# A minibinder interface on a bacterial S4 domain

The surface covered by the binder combines a basic loop and helix, a neighbouring proline-containing turn, and a C-terminal tail bearing two aromatic side chains. It belongs to a bacterial RNA-binding S4 domain-containing protein, and the binder is a helical miniprotein of 86 residues. All structures and binding outcomes described here come from computation, not from measurement.

Target sequence: MRLDLFLKTSRLVKQRSLAKRACDGGRVKVGGRAAKASHHVHPGERLRIAYPTKVVEVEVVEVPEGNVSRARARELYRVLSEERVDEFWPDRAR

Starting binder sequence: HPELREVERLVESEAERELLYTAMRATAAVDRRNGTVTQRDIVRIFRRLYDTYRRAGISRDRFAELFDYGVIFILGGPAGAAALAQ

Predicted structure:
């Protein structure tokens, strides 16, 4: 399964076009190296997704044949870490 | 426009829709004026909208999520990769 489709299928990214844009923008690493949207994902691979406000690292548990339910999507990976990279947004509005 | 359909799938309320459309119009104005849009421009736009949309009921964490996707929408792809390298 392509990386962009896996990110969407696992719901790590909400839409495939966003997943592709994130890969093309250098925001996704596989095994520590920047990966193209066309990279084929395998179980055991570590994905690092650099959102603008946080970095999430996951291990791929299962690569499905196609689309899956929301509940099943959470079973496709295991979260290794999540780190907030900035504090732009205060806790309360003024 | 294809990004508008993606925005409609992303938003969970009228307030969120209004936030993203307002931010998109503001970034388009920056692009027209400067010929480019940076992440700093998008941060500046969203910070200006923050208090309004927090009061409208968008949580801090949800606002941060919508900002993250806004940056990816605008700066994603080959052009976005070049901008991030600067």

Each variant is compared with the parent sequence, the best-ranked design at that point, and its mutations are discarded unless stated otherwise. Residues belong to the binder unless marked as the target's.

## Helices 3 and 4 at the target's turn and tail

F63D/D68P underperforms the starting design in silico. In the parent, helix 4 rests F63 on target W89, while D68 hydrogen-bonds to the side chain and backbone of target T53. The variant cannot be placed reliably. A charge beside tryptophan or a proline within the helix could each be responsible.

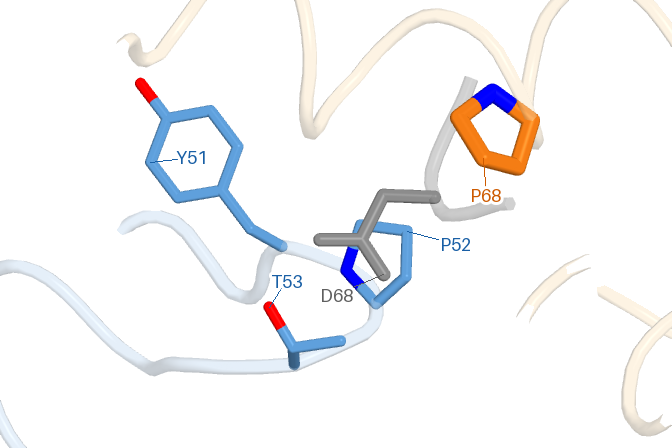
D68P beside target Y51, P52 and T53, with the old side chain in gray, the new one in orange and target residues in blue. Only one of the repeated predictions is pictured each time, with dashes for its possible hydrogen bonds; the text follows the consensus of the predictions, so the two can differ.

E6K/R54D/D68Y is predicted to impair binding. All three original residues form hydrogen bonds: E6 to target S17, R54 to the backbone of target D91, and D68 to target T53. No dependable complex emerges, and the two charge reversals cannot be separated from the added ring.

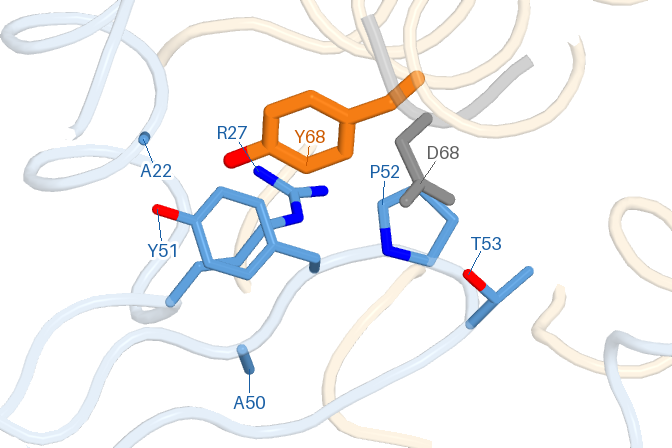
D68Y with target A22, R27 and the segment from A50 to T53.

With R54I/A81Q, predicted affinity falls. Isoleucine cannot reproduce the arginine's hydrogen bond to the target's tail, and glutamine adds bulk where A81 of helix 5 meets target G25. Either may matter, but the variant's position is uncertain.

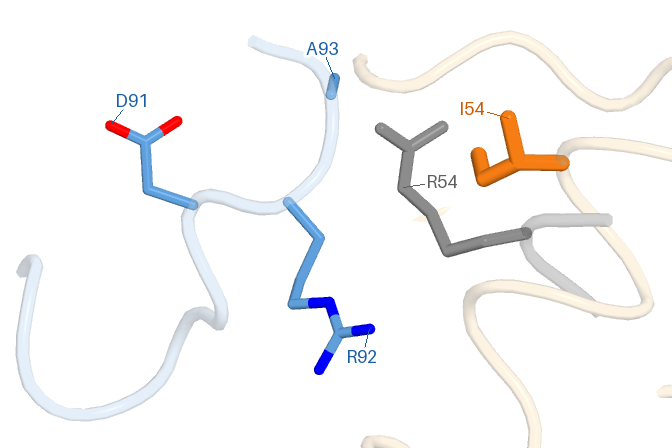
R54I near target D91, R92 and A93.

## Helix 1 and the contact face of helix 4

R9A is predicted to be neutral. Both arginine and alanine at this helix 1 position only graze target Q15, suggesting that the long side chain contributes little.

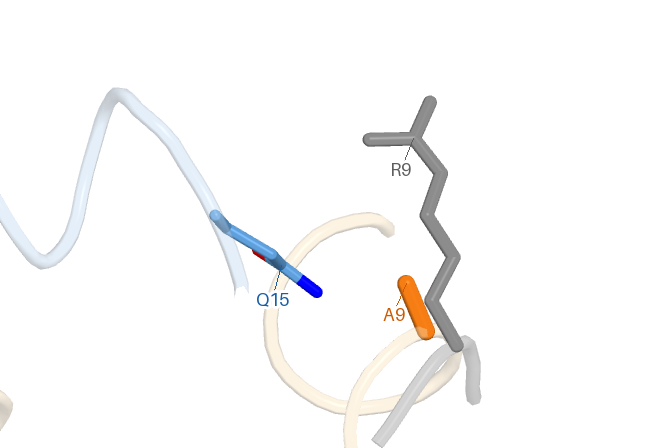
R9A next to target Q15.

F67L ranks better and becomes the parent sequence. On helix 4, phenylalanine touches target P52, T53 and W89, whereas leucine keeps only the proline contact. Elsewhere, L10, Q39 and A64 gain contacts with target L18, P52 and T53, respectively, while R47 and Y50 lose hydrogen bonds to the tail. The smaller side chain may let the binder settle differently, though these exchanges offer no clear explanation.

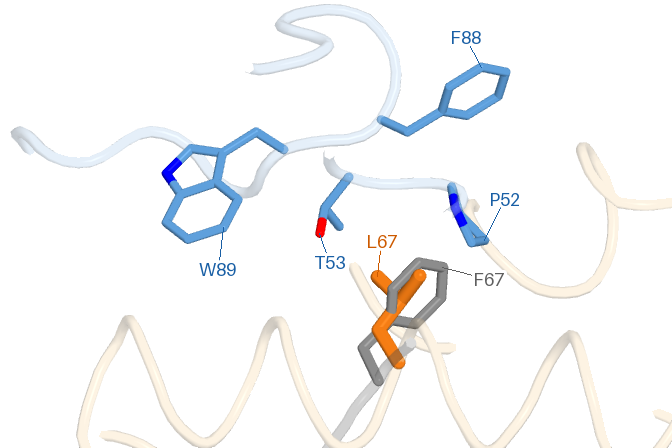
F67L among target P52, T53, F88 and W89.

A64W/G77T is predicted to be deleterious. W64 touches target T53 and W89, as alanine does, and loop residue T77 makes fuller contact with target R21. Despite some gains elsewhere, R60, L67 and I72 lose their packing against target W89, P52 and Y51, respectively. The added bulk may displace more useful contacts.

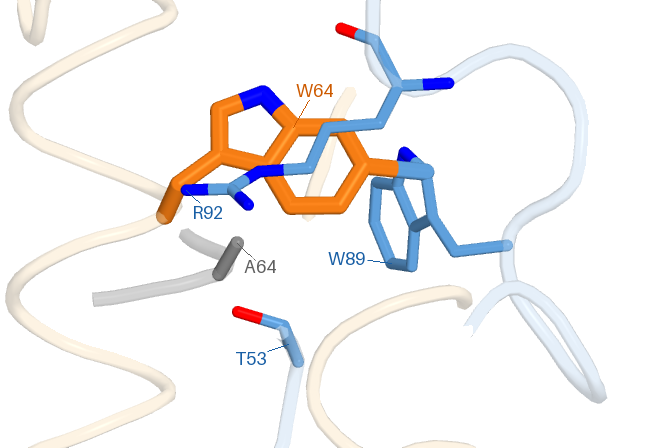
A64W with target T53, W89 and R92.

Predicted affinity falls sharply with E3W. E3 of helix 1 has no persistent contact in this parent, although it pairs with target R21 in the starting design. The variant finds no well-defined placement. Losing an acid near a basic surface may contribute, but the parent's contacts do not explain so large an effect.

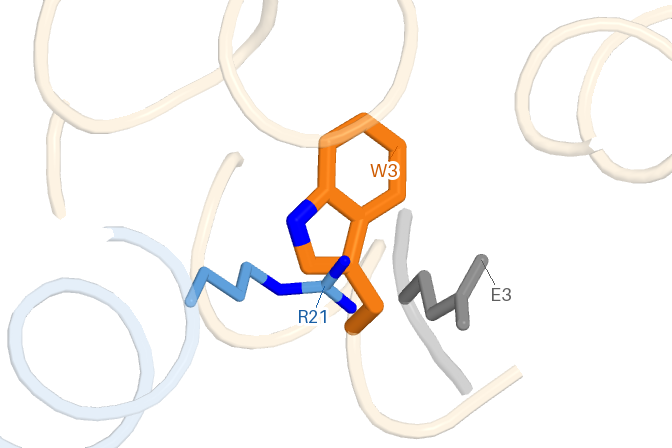
E3W near target R21, with the variant superimposed on the parent's pose.

R9Q/D51E/I72D ranks far worse. R9 and D51 only brush target Q15 and R94, whereas I72 of helix 4 nestles among target R21, A22, R27 and Y51. No reliable complex is obtained. The cost of burying a carboxylate in place of isoleucine is a plausible cause, though it is not isolated.

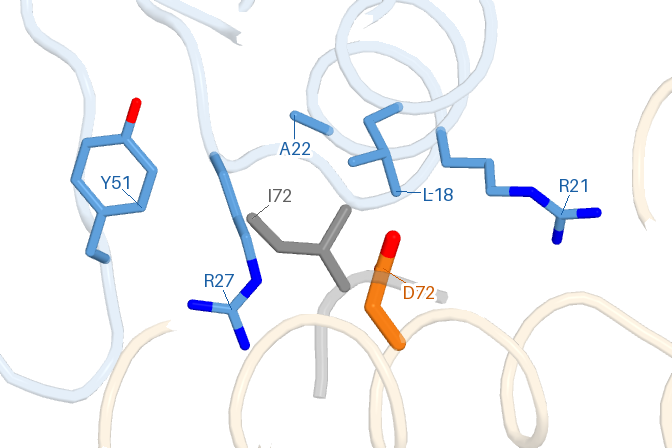
I72D overlaid on the parent's pose, among target L18, R21, A22, R27 and Y51.

V43F/E65M/I72Q strongly underperforms in silico. In the parent, V43 lies against target F88 and E65 forms a salt bridge with target K14. The variant, whose binding mode is unresolved, enlarges the first, neutralizes the second and again makes position 72 polar. Both I72 substitutions fit a need for hydrophobic packing there, but the accompanying mutations prevent a firm conclusion.

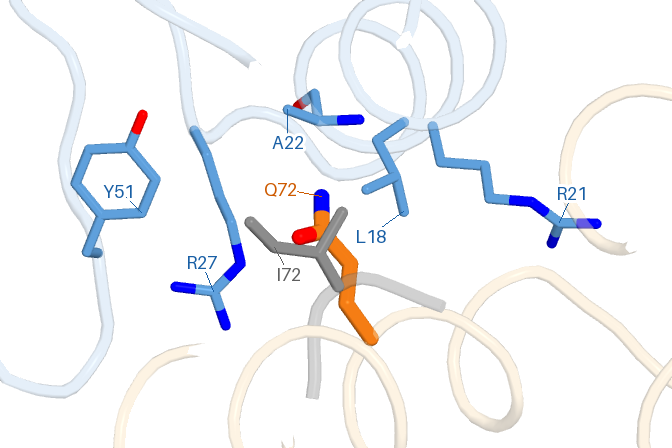
I72Q superimposed on the parent's pose, with target L18, R21, A22, R27 and Y51.

With E18A/L67F, predicted affinity rises markedly, and both mutations are carried forward. The restored F67 touches target T53 where leucine touches target P52. On helix 1, E6 trades a salt bridge with target R21 for contacts with target Q15 and S17, and V7 reaches target L18. Because this sequence differs from the lower-ranked starting design only by E18A, that mutation is the likely source of the gain. Position 18, on helix 2, has no lasting target contact before or after, so its effect is presumably indirect.

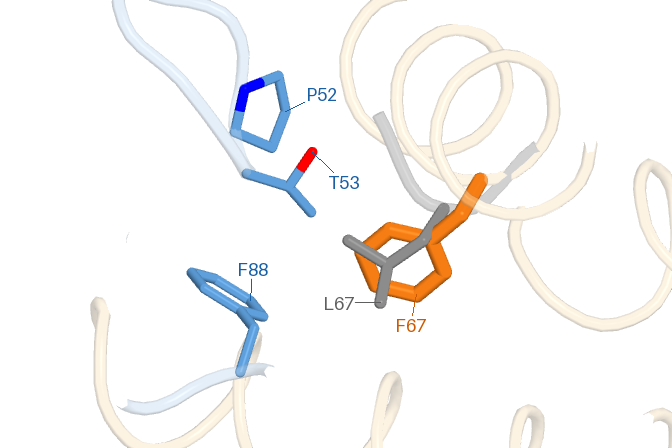
L67F beside target P52, T53 and F88.

## The target's aromatic pair and basic loop

F46L/R60K is predicted to impair binding severely. F46 of helix 3 spans target T53, F88 and W89, while R60 of helix 4 lies against target W89 and pairs with target D91. The variant has no trustworthy bound model. Both substitutions preserve chemical class, which suggests that the aromatic ring, the flat guanidinium group or both supply something that hydrophobicity and charge alone do not.

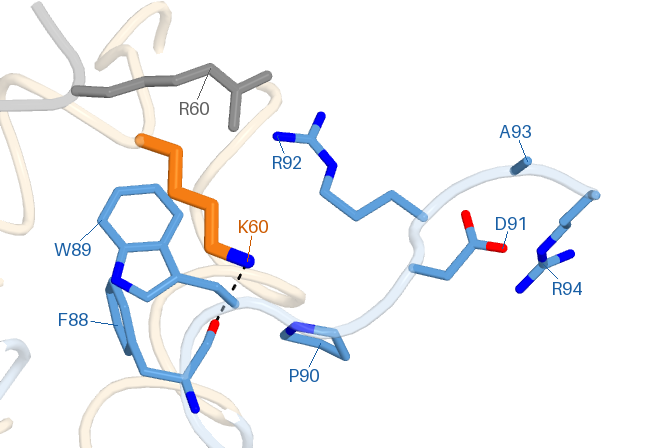
R60K alongside the target's tail from F88 to R94.

E6M ranks far worse than the parent sequence. Glutamate contacts target Q15 and hydrogen-bonds to target S17. Methionine instead leans against target S17 and L18, and a backbone hydrogen bond with target Q15 also disappears. As a single mutation, it points to a preference for a polar, probably acidic, side chain at the start of this basic target helix.

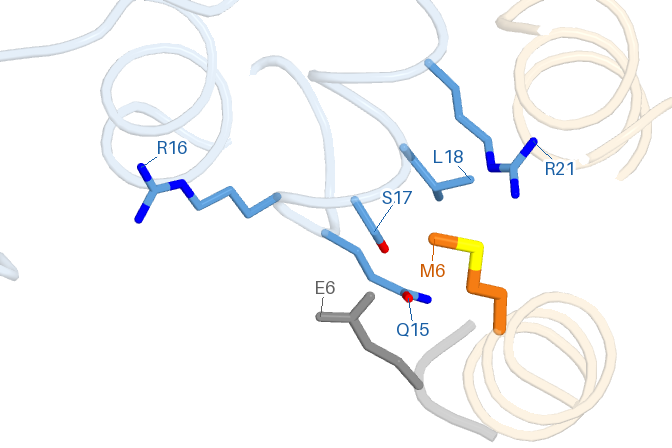
E6M with target Q15, R16, S17, L18 and R21.

L10Q/V43N/Y50I is predicted to be strongly deleterious. Q10 only skims target K14 and Q15, against which leucine sits closely, and I50 loses the tyrosine's contact with target W89. N43 stays against target F88 and adds a hydrogen bond to target E87. New polar bonds apparently fail to compensate for lost packing, though no single mutation can be blamed.

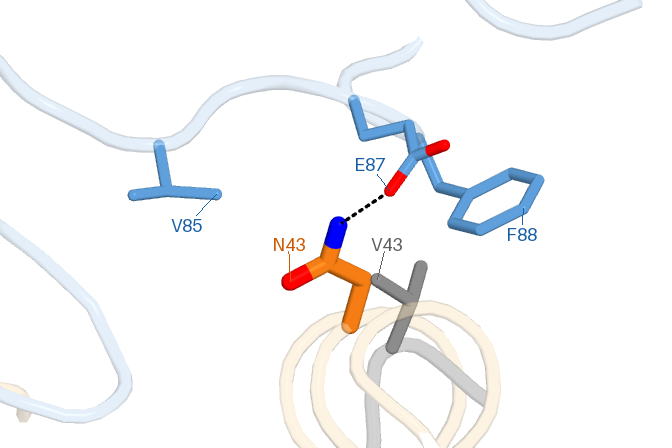
V43N near target V85, E87 and F88.

Y69L/F73Y underperforms by a wide margin in silico. On helix 4, Y69 covers target V13, K14 and L18 and hydrogen-bonds to that lysine's backbone, whereas leucine retains only a glancing contact with target L18. Y73 keeps the contact with target L18 and the backbone hydrogen bond with target R21, but loses packing against that arginine. E6 also loses its bond to target S17. The losses are broadest at position 69, making it the likelier cause.

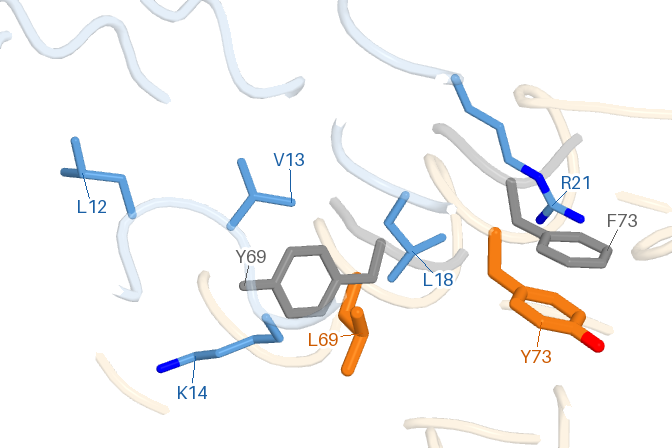
Y69L/F73Y facing target L12, V13, K14, L18 and R21.

For E6R/R60W/G76Y, predicted affinity falls steeply. The mutations reverse the charge beside target S17, remove the salt-bridge partner of target D91, and insert a ring where glycine lightly meets target R21, D24 and G25. No convincing complex forms in the model. The result agrees with earlier variants at positions 6 and 60 without distinguishing among the mutations.

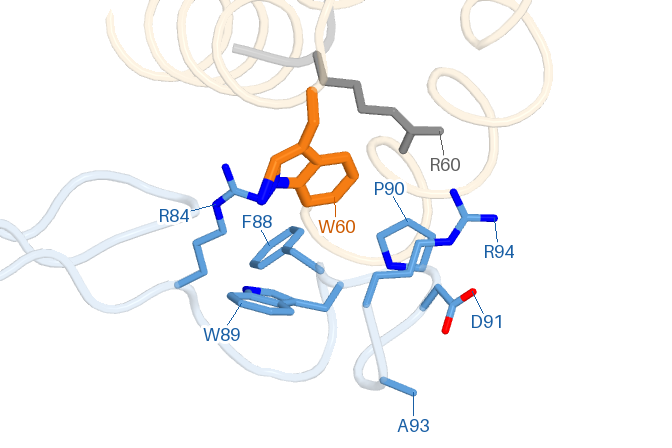
R60W with target R84, F88, W89, D91 and neighbouring tail residues.

## Around helix 3 and target E87 and F88

A23V/I42L/G70A is predicted to improve binding, and all three mutations enter the parent sequence. L42 rests on target F88, as isoleucine does, while positions 23 and 70 make no consistent target contact in either form. Q39 gains a hydrogen bond to target E87, and F67 now reaches target F88. Leucine and alanine favor helices more than the residues they replace, so a firmer scaffold is one possible explanation, but the credit belongs to the set.

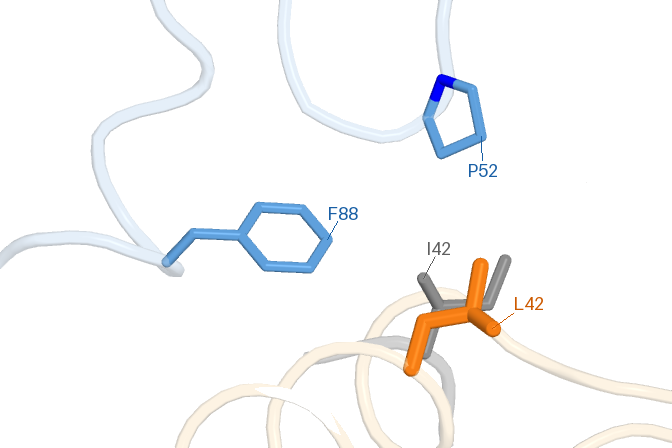
I42L with target P52 and F88.

R40N leaves predicted affinity essentially unchanged and is not retained. Neither side chain at this helix 3 position engages the target steadily, consistent with a tolerant site.

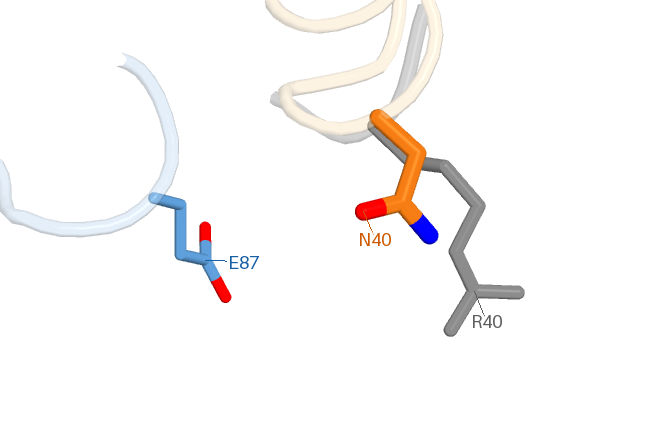
R40N near target E87.

## The complete interface

The best design overall carries E18A/A23V/I42L/G70A, with position 67 returned to phenylalanine. It ranks far better than the starting design, and its interface is predicted with confidence.

Final binder sequence: HPELREVERLVESEAERALLYTVMRATAAVDRRNGTVTQRDLVRIFRRLYDTYRRAGISRDRFAELFDYAVIFILGGPAGAAALAQ

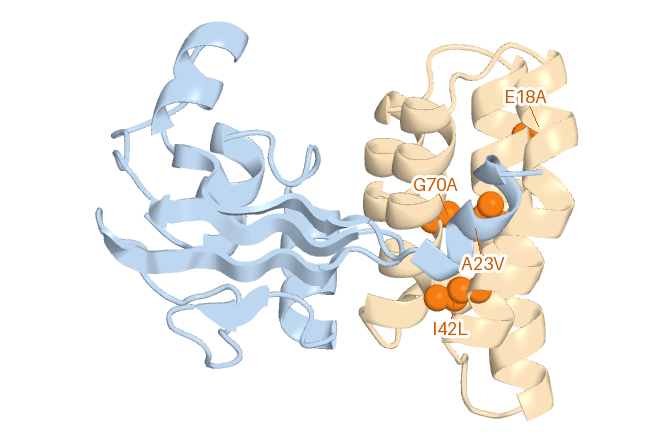
The final complex, with the target in pale blue, the binder in pale orange and the side chains of E18A/A23V/I42L/G70A as orange spheres.

The predictions favor a hydrophobic and aromatic cover over target F88 and W89, supplied by L42, V43, F46, Y50, a small A64 and the arginine at position 60. Position 67 accommodates phenylalanine or leucine. Along the target's basic loop and helix, they favor aromatic Y69 and F73 with aliphatic I72. Acidic side chains complete the interface: E6 at target S17, E65 at target K14 and D68 at target T53, with E3 near target R21. Among these preferences, those at positions 3 and 6 have support from single mutations, while most others rest on combined mutations and modelled contacts.

The predictions disfavor polar replacements for packed hydrophobic residues, loss of the rings at positions 46, 50 and 69, extra bulk at small contact residues, and removal of the acids facing the basic surface. They favor keeping that contact chemistry while making modest changes around it, such as alanine at position 18 and the combination of V23, L42 and A70.